# Designing a minibinder against the ribonuclease VapC

The target is the ribonuclease VapC from Spirosoma, a member of a family of bacterial toxins that cleave RNA.

Target sequence: MTNPSGLFVDTNALIRLLEGDELVITLLSDRLVYASVITEMEMQCKANQPTEERKLIKSLLNDCIIIELTPQVKLEAIKIRRTTRMKLMDSIVAASARFHGLPIVTGDNAFERVAHLDLILLPPR

The site spans helices, strands and loops, mixing hydrophobic side chains with charged ones. The binder is a helical miniprotein of 86 residues.

Starting binder: RRFFRELVRRYSGRSPEERYESIERQLEELIEAAPRSDDRSRRNFERLLQYLEAALEAAERNDGSGSGEEFPKSFARLARRFREQQ

Backbone model:
Amino acid sequence: MTNPSGLFVDTNALIRLLEGDELVITLLSDRLVYASVITEMEMQCKANQPTEERKLIKSLLNDCIIIELTPQVKLEAIKIRRTTRMKLMDSIVAASARFHGLPIVTGDNAFERVAHLDLILLPPR
Amino acid sequence: RRFFRELVRRYSGRSPEERYESIERQLEELIEAAPRSDDRSRRNFERLLQYLEAALEAAERNDGSGSGEEFPKSFARLARRFREQQ
């Protein structure tokens, strides 16, 4: 357990946070929160989002540290994709966390397939 | 950090005990709904509990109620319960 190390989150974890899930709020409240550029994009890609929701999402993302798709992360994502057959976008998310040594908070158990990934798996909904 | 602080403030009307109980209820529901545990599921659950325990201890310090002797200090009972469902 890293202290005061940050936690990496995927899109689903941030959605739970926005929905007021107290477990997720508690888990993230005193930590640096990291997310992939993929999550940054996914959170903002829905058509016809109300303006207030878009503002909330931007405020949330401004409080996150966004991990960019660097050459190193890209190489890591290719390795993960090859070894797990995860979707490419999920491979980039996992690579972002694994390359930087960050535990990933997610409700998606597909990430269990990624070797050497530090996983904090949220309860199912 | 403005957004996260606002969310914490929204829930700050709860005592550390009330937050603990809410999280405990959520975890108990997970245990009741889970298929039979295996080694990986057990490790995942225990890791989640470790992070939650650390977060709750940090929240107690920030809340100014550092004498949490009345609270469970860990979720060890839940970890054992999850393990024994095999």

Initially, the binder's N-terminal loop and first helix lie against target L17, L60 and D63, its second helix meets target E22 and L23, and its third reaches target E112 and I120. All structures and outcomes here are computed predictions, not measurements. Each step makes several swaps in the best design so far and is compared with that design.

## 1. F3->L, R40->S, A54->E

With F3->L, R40->S and A54->E, the binder is expected to bind less tightly. In the N-terminal loop, L3 no longer reaches target L18. In helix 3, the short S40 only grazes target E112, and binder N44 loses its hydrogen bond to that glutamate. These losses may outweigh the new salt bridge from E54 to target R31.

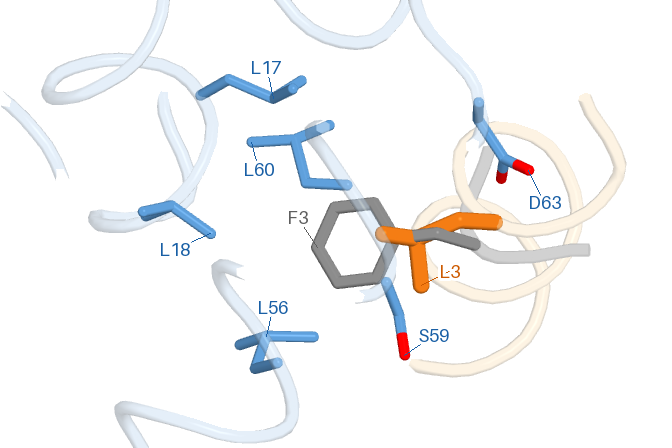
F3->L near target L18, L56, L60 and D63, with the old side chain gray, the new one orange and target residues blue. These views use one predicted model apiece and draw its polar contacts as dashes; the text follows the consensus of the predictions, so the two can differ.

## 2. F4->M, Y11->L, G13->S

The predicted binding outcome for F4->M, Y11->L and G13->S, relative to the best design so far, is a wash. In helix 1, the flexible M4 keeps the ring's contacts with target V33 and L60 but releases L17. L11 takes up target L17 instead, perhaps offsetting the lost tyrosine hydrogen bond to target G20. Position 13 stays off the interface. The starting design is retained.

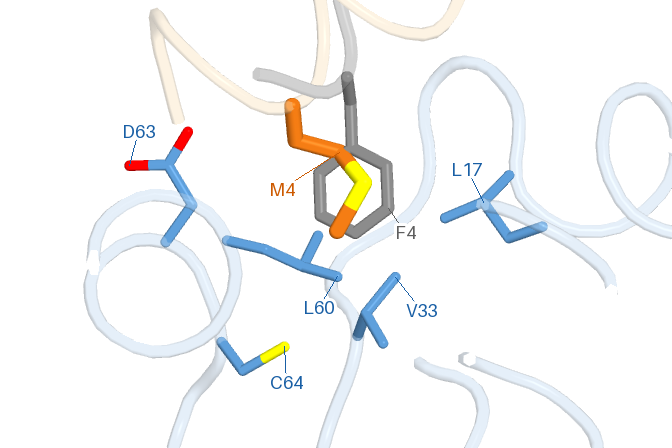
F4->M near target L17, V33, L60 and D63.

## 3. F3->L, R14->L, Y51->H

Consider F3->L, R14->L and Y51->H, which together are predicted to worsen binding. L3 withdraws from target L18, L56 and L60. L14, in a loop, still touches target E22 but cannot form arginine's salt bridge. In helix 3, H51 keeps target P103 and I120 but loses L7. Any of these losses could contribute.

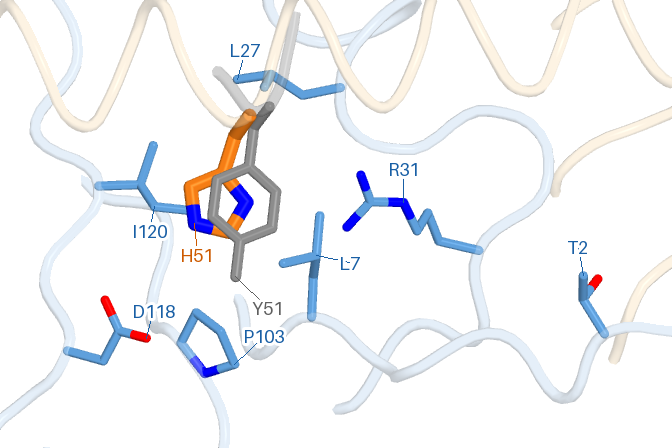
Y51->H near target L7, R31, P103 and I120.

## 4. F3->R, I23->V

The binder bearing F3->R and I23->V is predicted to stick about as well as the best design so far. R3 leaves the phenylalanine's patch for target L32, while binder R5 gains a salt bridge to target D30, possibly in compensation. In helix 2, V23 contacts target E22 in place of L23 and T26. Neither swap is kept.

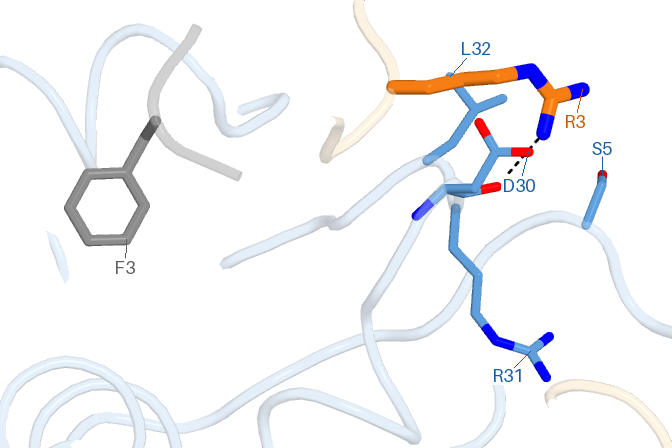
F3->R near target D30, R31 and L32, with the old binder laid onto the new pose.

## 5. L27->N, L30->V, Y51->F

With L27->N, L30->V and Y51->F, the binder is expected to bind far less tightly. The model cannot place it reliably, so new contacts are unknown. Previously, binder L27 skimmed target L23, L30 lay against target P123, and Y51 met target L7, P103 and I120. A polar residue at 27 might disturb the helical bundle, but the cause is unresolved.

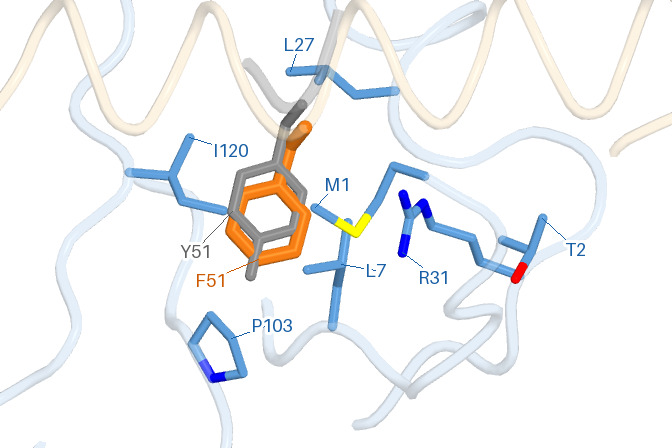
Y51->F near target L7, P103 and I120.

## 6. Y11->Q, R40->H

The computed binding outcome for Y11->Q and R40->H is a large loss. Q11 hydrogen-bonds to target E22 instead of the G20 backbone. H40, shorter than arginine and mostly uncharged, leaves target E112, and binder N44 again loses its bond there. The parallel with step 1 suggests that this acidic spot favors arginine, although neither step isolates it.

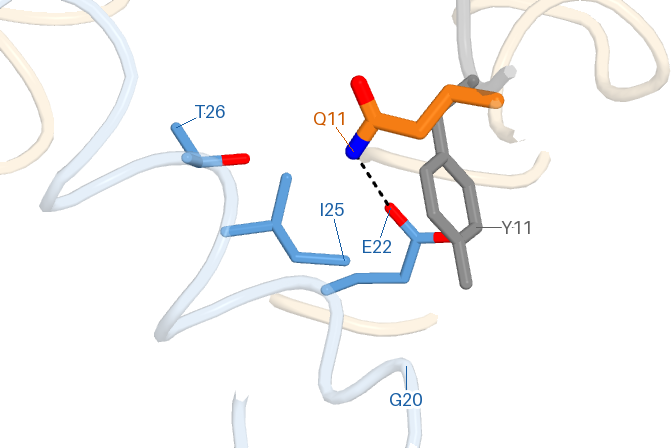
Y11->Q near target G20, E22 and I25.

## 7. R2->L, L7->F, Y11->W

Consider R2->L, L7->F and Y11->W, which tend to worsen binding in the model. L2 preserves the backbone hydrogen bond to target D63. F7 spreads from target L17 onto L18 and I25, while W11 lies against target E19 and G20 without tyrosine's hydrogen bond. Binder F3 loses target L18, so the larger rings may displace contacts as well as add them.

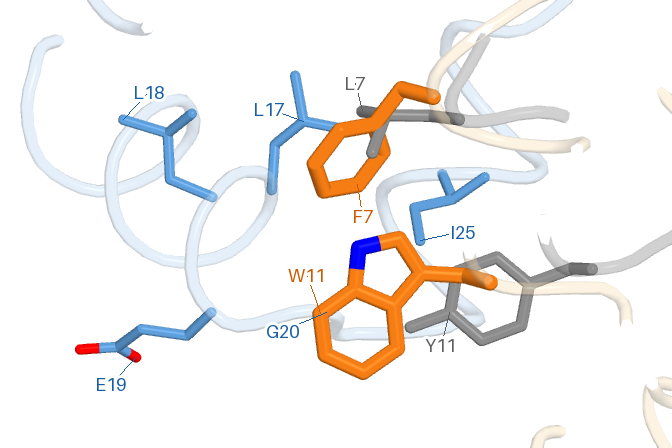
Y11->W and L7->F near target L17, L18, G20 and I25.

## 8. F4->M, Y51->H, A55->S

The binder bearing F4->M, Y51->H and A55->S is predicted to stick better than the best design so far. M4 holds target L17, V33 and L60. H51 keeps target P103 and I120, and its backbone hydrogen-bonds to target R31. Where A55 simply touched target T26, S55 hydrogen-bonds to target R31 and the L27 backbone. Binder R5 also pairs with target D30.

Serine's small hydroxyl is a plausible source of the gain, since the other swaps appeared earlier without benefit, though in different combinations. All three are carried forward.

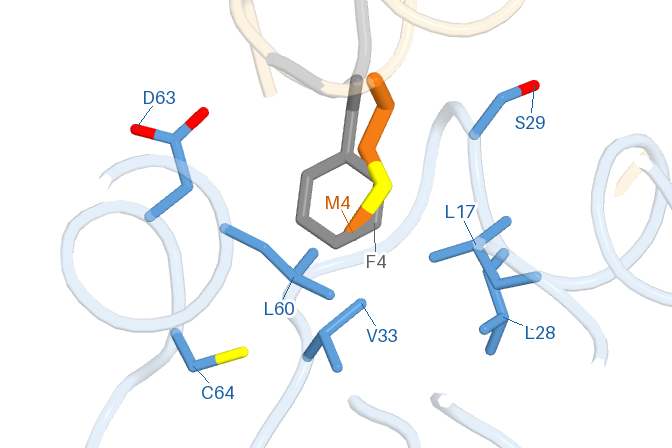
F4->M near target L17, V33 and L60.

## 9. F3->K, M4->N

With F3->K and M4->N, the binder is expected to bind less tightly. The pose shifts, and K3 only brushes target D63 and C64. N4 abandons target L17, V33 and L60 for D30, and binder R5 loses its salt bridge. A polar amide probably suits that hydrophobic patch poorly.

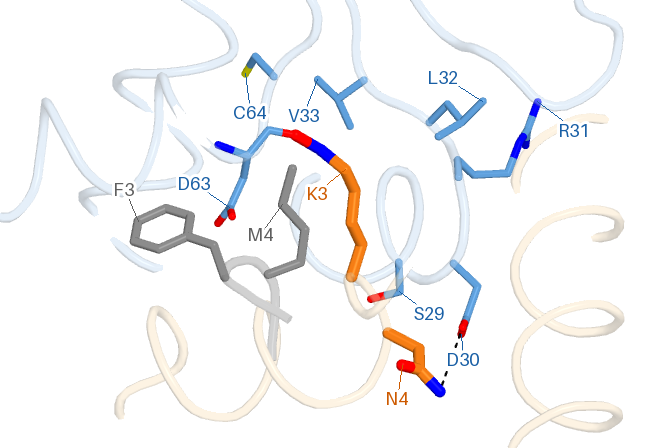
M4->N and F3->K near target D30, V33 and D63, with the old binder laid onto the new pose.

## 10. S12->Y, R19->N, I23->D

The predicted binding outcome for S12->Y, R19->N and I23->D is a large loss, with no dependable placement of the binder. Previously, S12 grazed target E22, R19 formed a salt bridge with it, and I23 rested on target E22 and L23. Removing a positive charge and adding a negative one beside this glutamate could create repulsion.

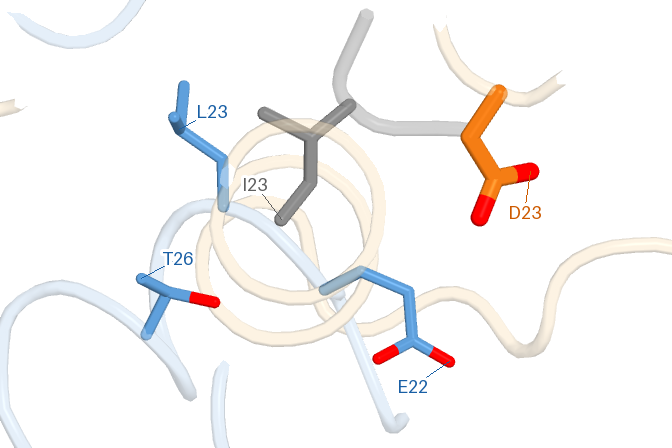
I23->D near target E22, L23 and T26, with the variant laid onto the earlier design's pose.

## 11. R1->Y, Y11->H, I23->A

Consider R1->Y, Y11->H and I23->A, which are predicted to leave binding about unchanged. Y1 settles on target L17, L28 and S29, where arginine had little contact, but binder M4 loses target L17 and V33. H11 trades target L18 for E53, and A23 keeps target L23 while releasing E22. Gains and losses seem to cancel, and the swaps are dropped.

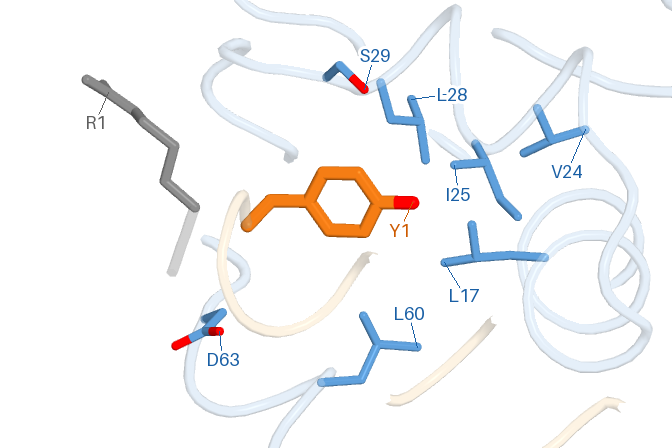
R1->Y near target L17, L28 and S29.

## 12. R2->K, F3->L

The binder bearing R2->K and F3->L is expected to stick about as well as the best design so far. K2 hardly reaches the target, and L3 reproduces phenylalanine's contacts with target S59 and D63. In this pose the ring appears dispensable. The step 8 design stays.

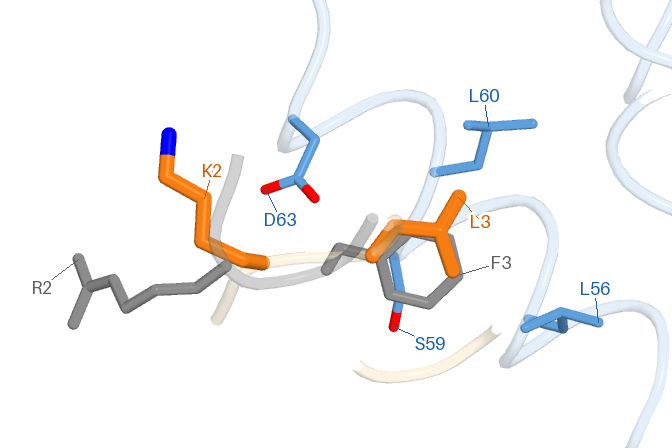
F3->L and R2->K near target S59 and D63.

## 13. R19->E, Y20->M

With R19->E and Y20->M, the binder is expected to bind less tightly. In helix 2, E19 still touches target E22, but a salt bridge gives way to neighboring like charges. Y20 only skimmed target T26 and M20 has no stable contact, so charge reversal is the likelier cause, consistent with step 10.

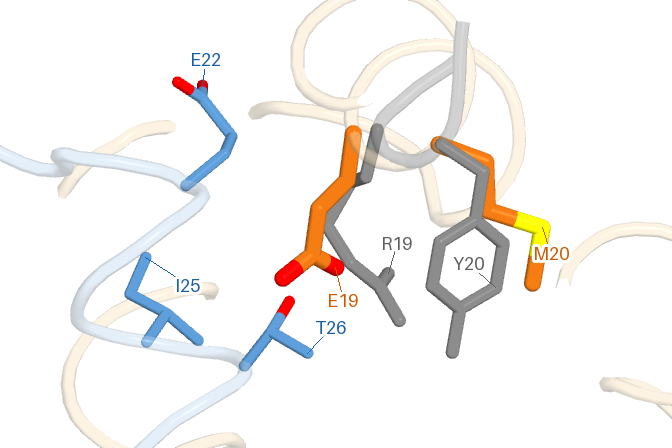
R19->E and Y20->M near target E22, I25 and T26.

## 14. R14->V, I23->V

The computed binding outcome for R14->V and I23->V is a gain. V14 leaves the interface, giving up a salt bridge to target E22, while the smaller V23 retains target E22 and L23. Binder R19 now also contacts target I25 and hydrogen-bonds to T26. The trimmed side chains may let helix 2 settle more snugly, but neither swap can be credited alone. Both are carried forward.

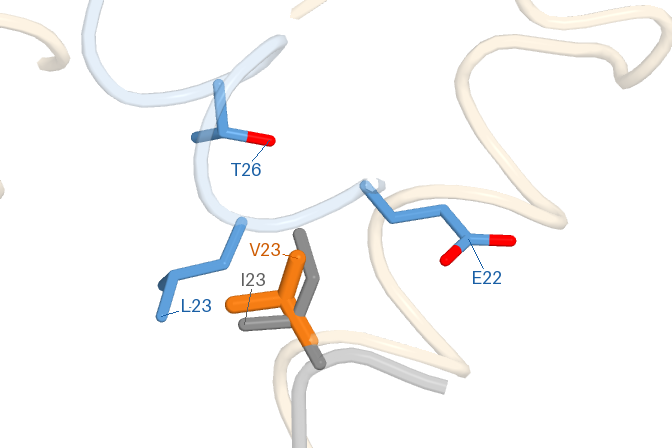
I23->V near target E22, L23 and T26.

## 15. R5->H, V23->Y

Consider R5->H and V23->Y, which are predicted to worsen binding greatly. H5, in helix 1, loses the salt bridge to target D30. Y23 touches the same target residues as valine, but binder R19 lets go of target I25 and T26. The bulky ring may crowd this stretch, compounding the lost charge pair.

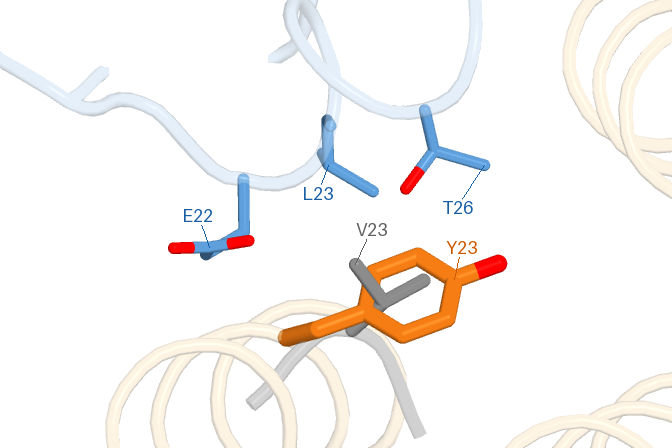
V23->Y near target E22, L23 and T26.

## 16. R1->P, V8->L, A59->L

The binder bearing R1->P, V8->L and A59->L is predicted to stick less well than the best design so far. P1 keeps target L32, L8 moves from target I25 to L17, and L59 adds target S29 to its D30 contact. Binder R19 loses its bond to target T26, and S55 no longer rests against target R31. The larger leucines may unsettle these neighboring contacts.

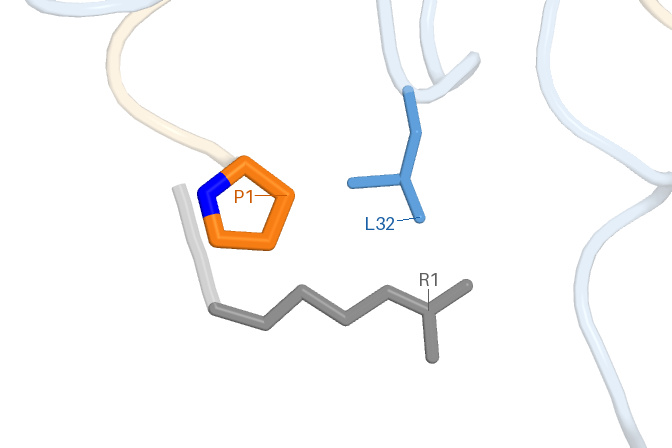
R1->P near target L32, with the old binder laid onto the new pose.

## 17. R2->K, N44->V, A58->H

With R2->K, N44->V and A58->H, the binder is expected to bind far less tightly. In helix 3, V44 still touches target L121 but cannot hydrogen-bond to target E112. H58 meets target S5 and R31, where alanine lay against D30. K2 is off the interface and was tolerated in step 12, which points toward the helix 3 swaps.

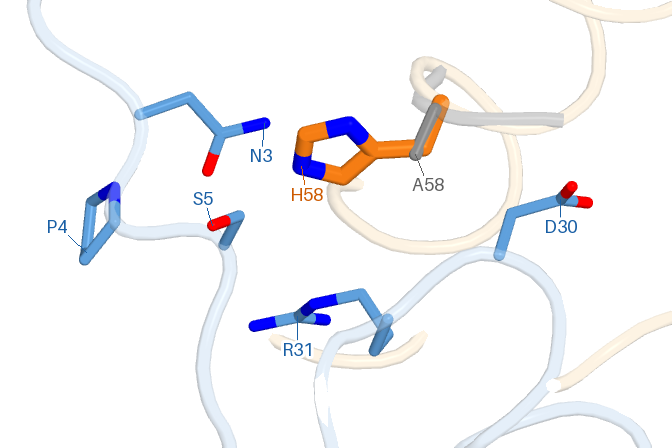
A58->H near target S5, D30 and R31.

## 18. Y20->G, S22->W, N62->F

The predicted binding outcome for Y20->G, S22->W and N62->F is a large loss. W22 and F62 still touch target E22 and D30, respectively, but lose the hydrogen bonds that serine and asparagine made to them. Binder R19 also releases target I25 and T26. Large rings probably suit these acids poorly, and G20 may destabilize helix 2.

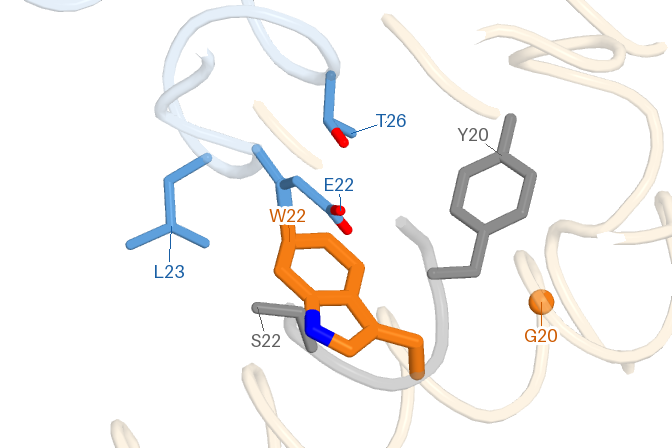
S22->W and Y20->G near target E22, L23 and T26.

## The final design and what the target favors

The best design overall comes from step 14 and carries F4->M, R14->V, I23->V, Y51->H and A55->S. Its modelled interface is confident, and it is predicted to bind far better than the start.

Final binder: RRFMRELVRRYSGVSPEERYESVERQLEELIEAAPRSDDRSRRNFERLLQHLEASLEAAERNDGSGSGEEFPKSFARLARRFREQQ

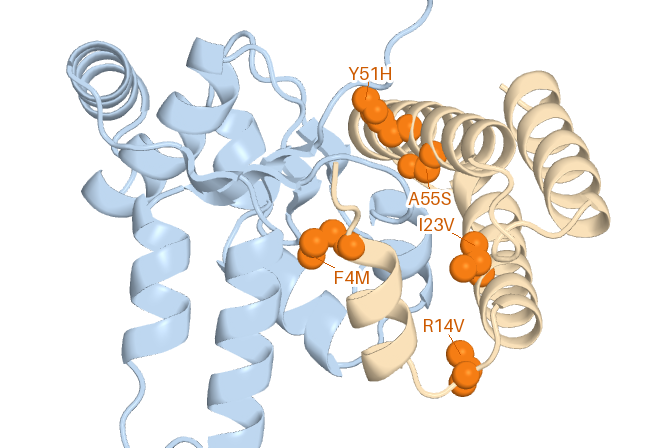
The final complex, with the target pale blue, the binder pale orange and side chains that differ from the start as orange spheres.

Because the swaps came in groups, preferences at single positions are inferences. The predictions favor hydrophobic contacts framed by polar partners for the target's acids. Binder M4 covers target V33 and L60, a compact V23 meets target L23, and L30, L48, H51 and L52 cover the surface around target L27, P103, I120 and P123. At binder position 55, they favor a serine that bonds to target R31 and the L27 backbone.

Among the polar partners, binder R19 and S22 serve target E22, R5 and N62 serve target D30, and R40 and N44 serve target E112. Binder R47 pairs with target D118, though it is never varied. Binder positions 1 to 3 and 11 accept some substitutions, and the salt bridge from 14 is dispensable.

The predictions disfavor acids facing target E22, a polar residue at binder position 4, bulky side chains at 22, 23, 58 and 59, and swaps that strip hydrogen-bonding partners from target D30 or E112.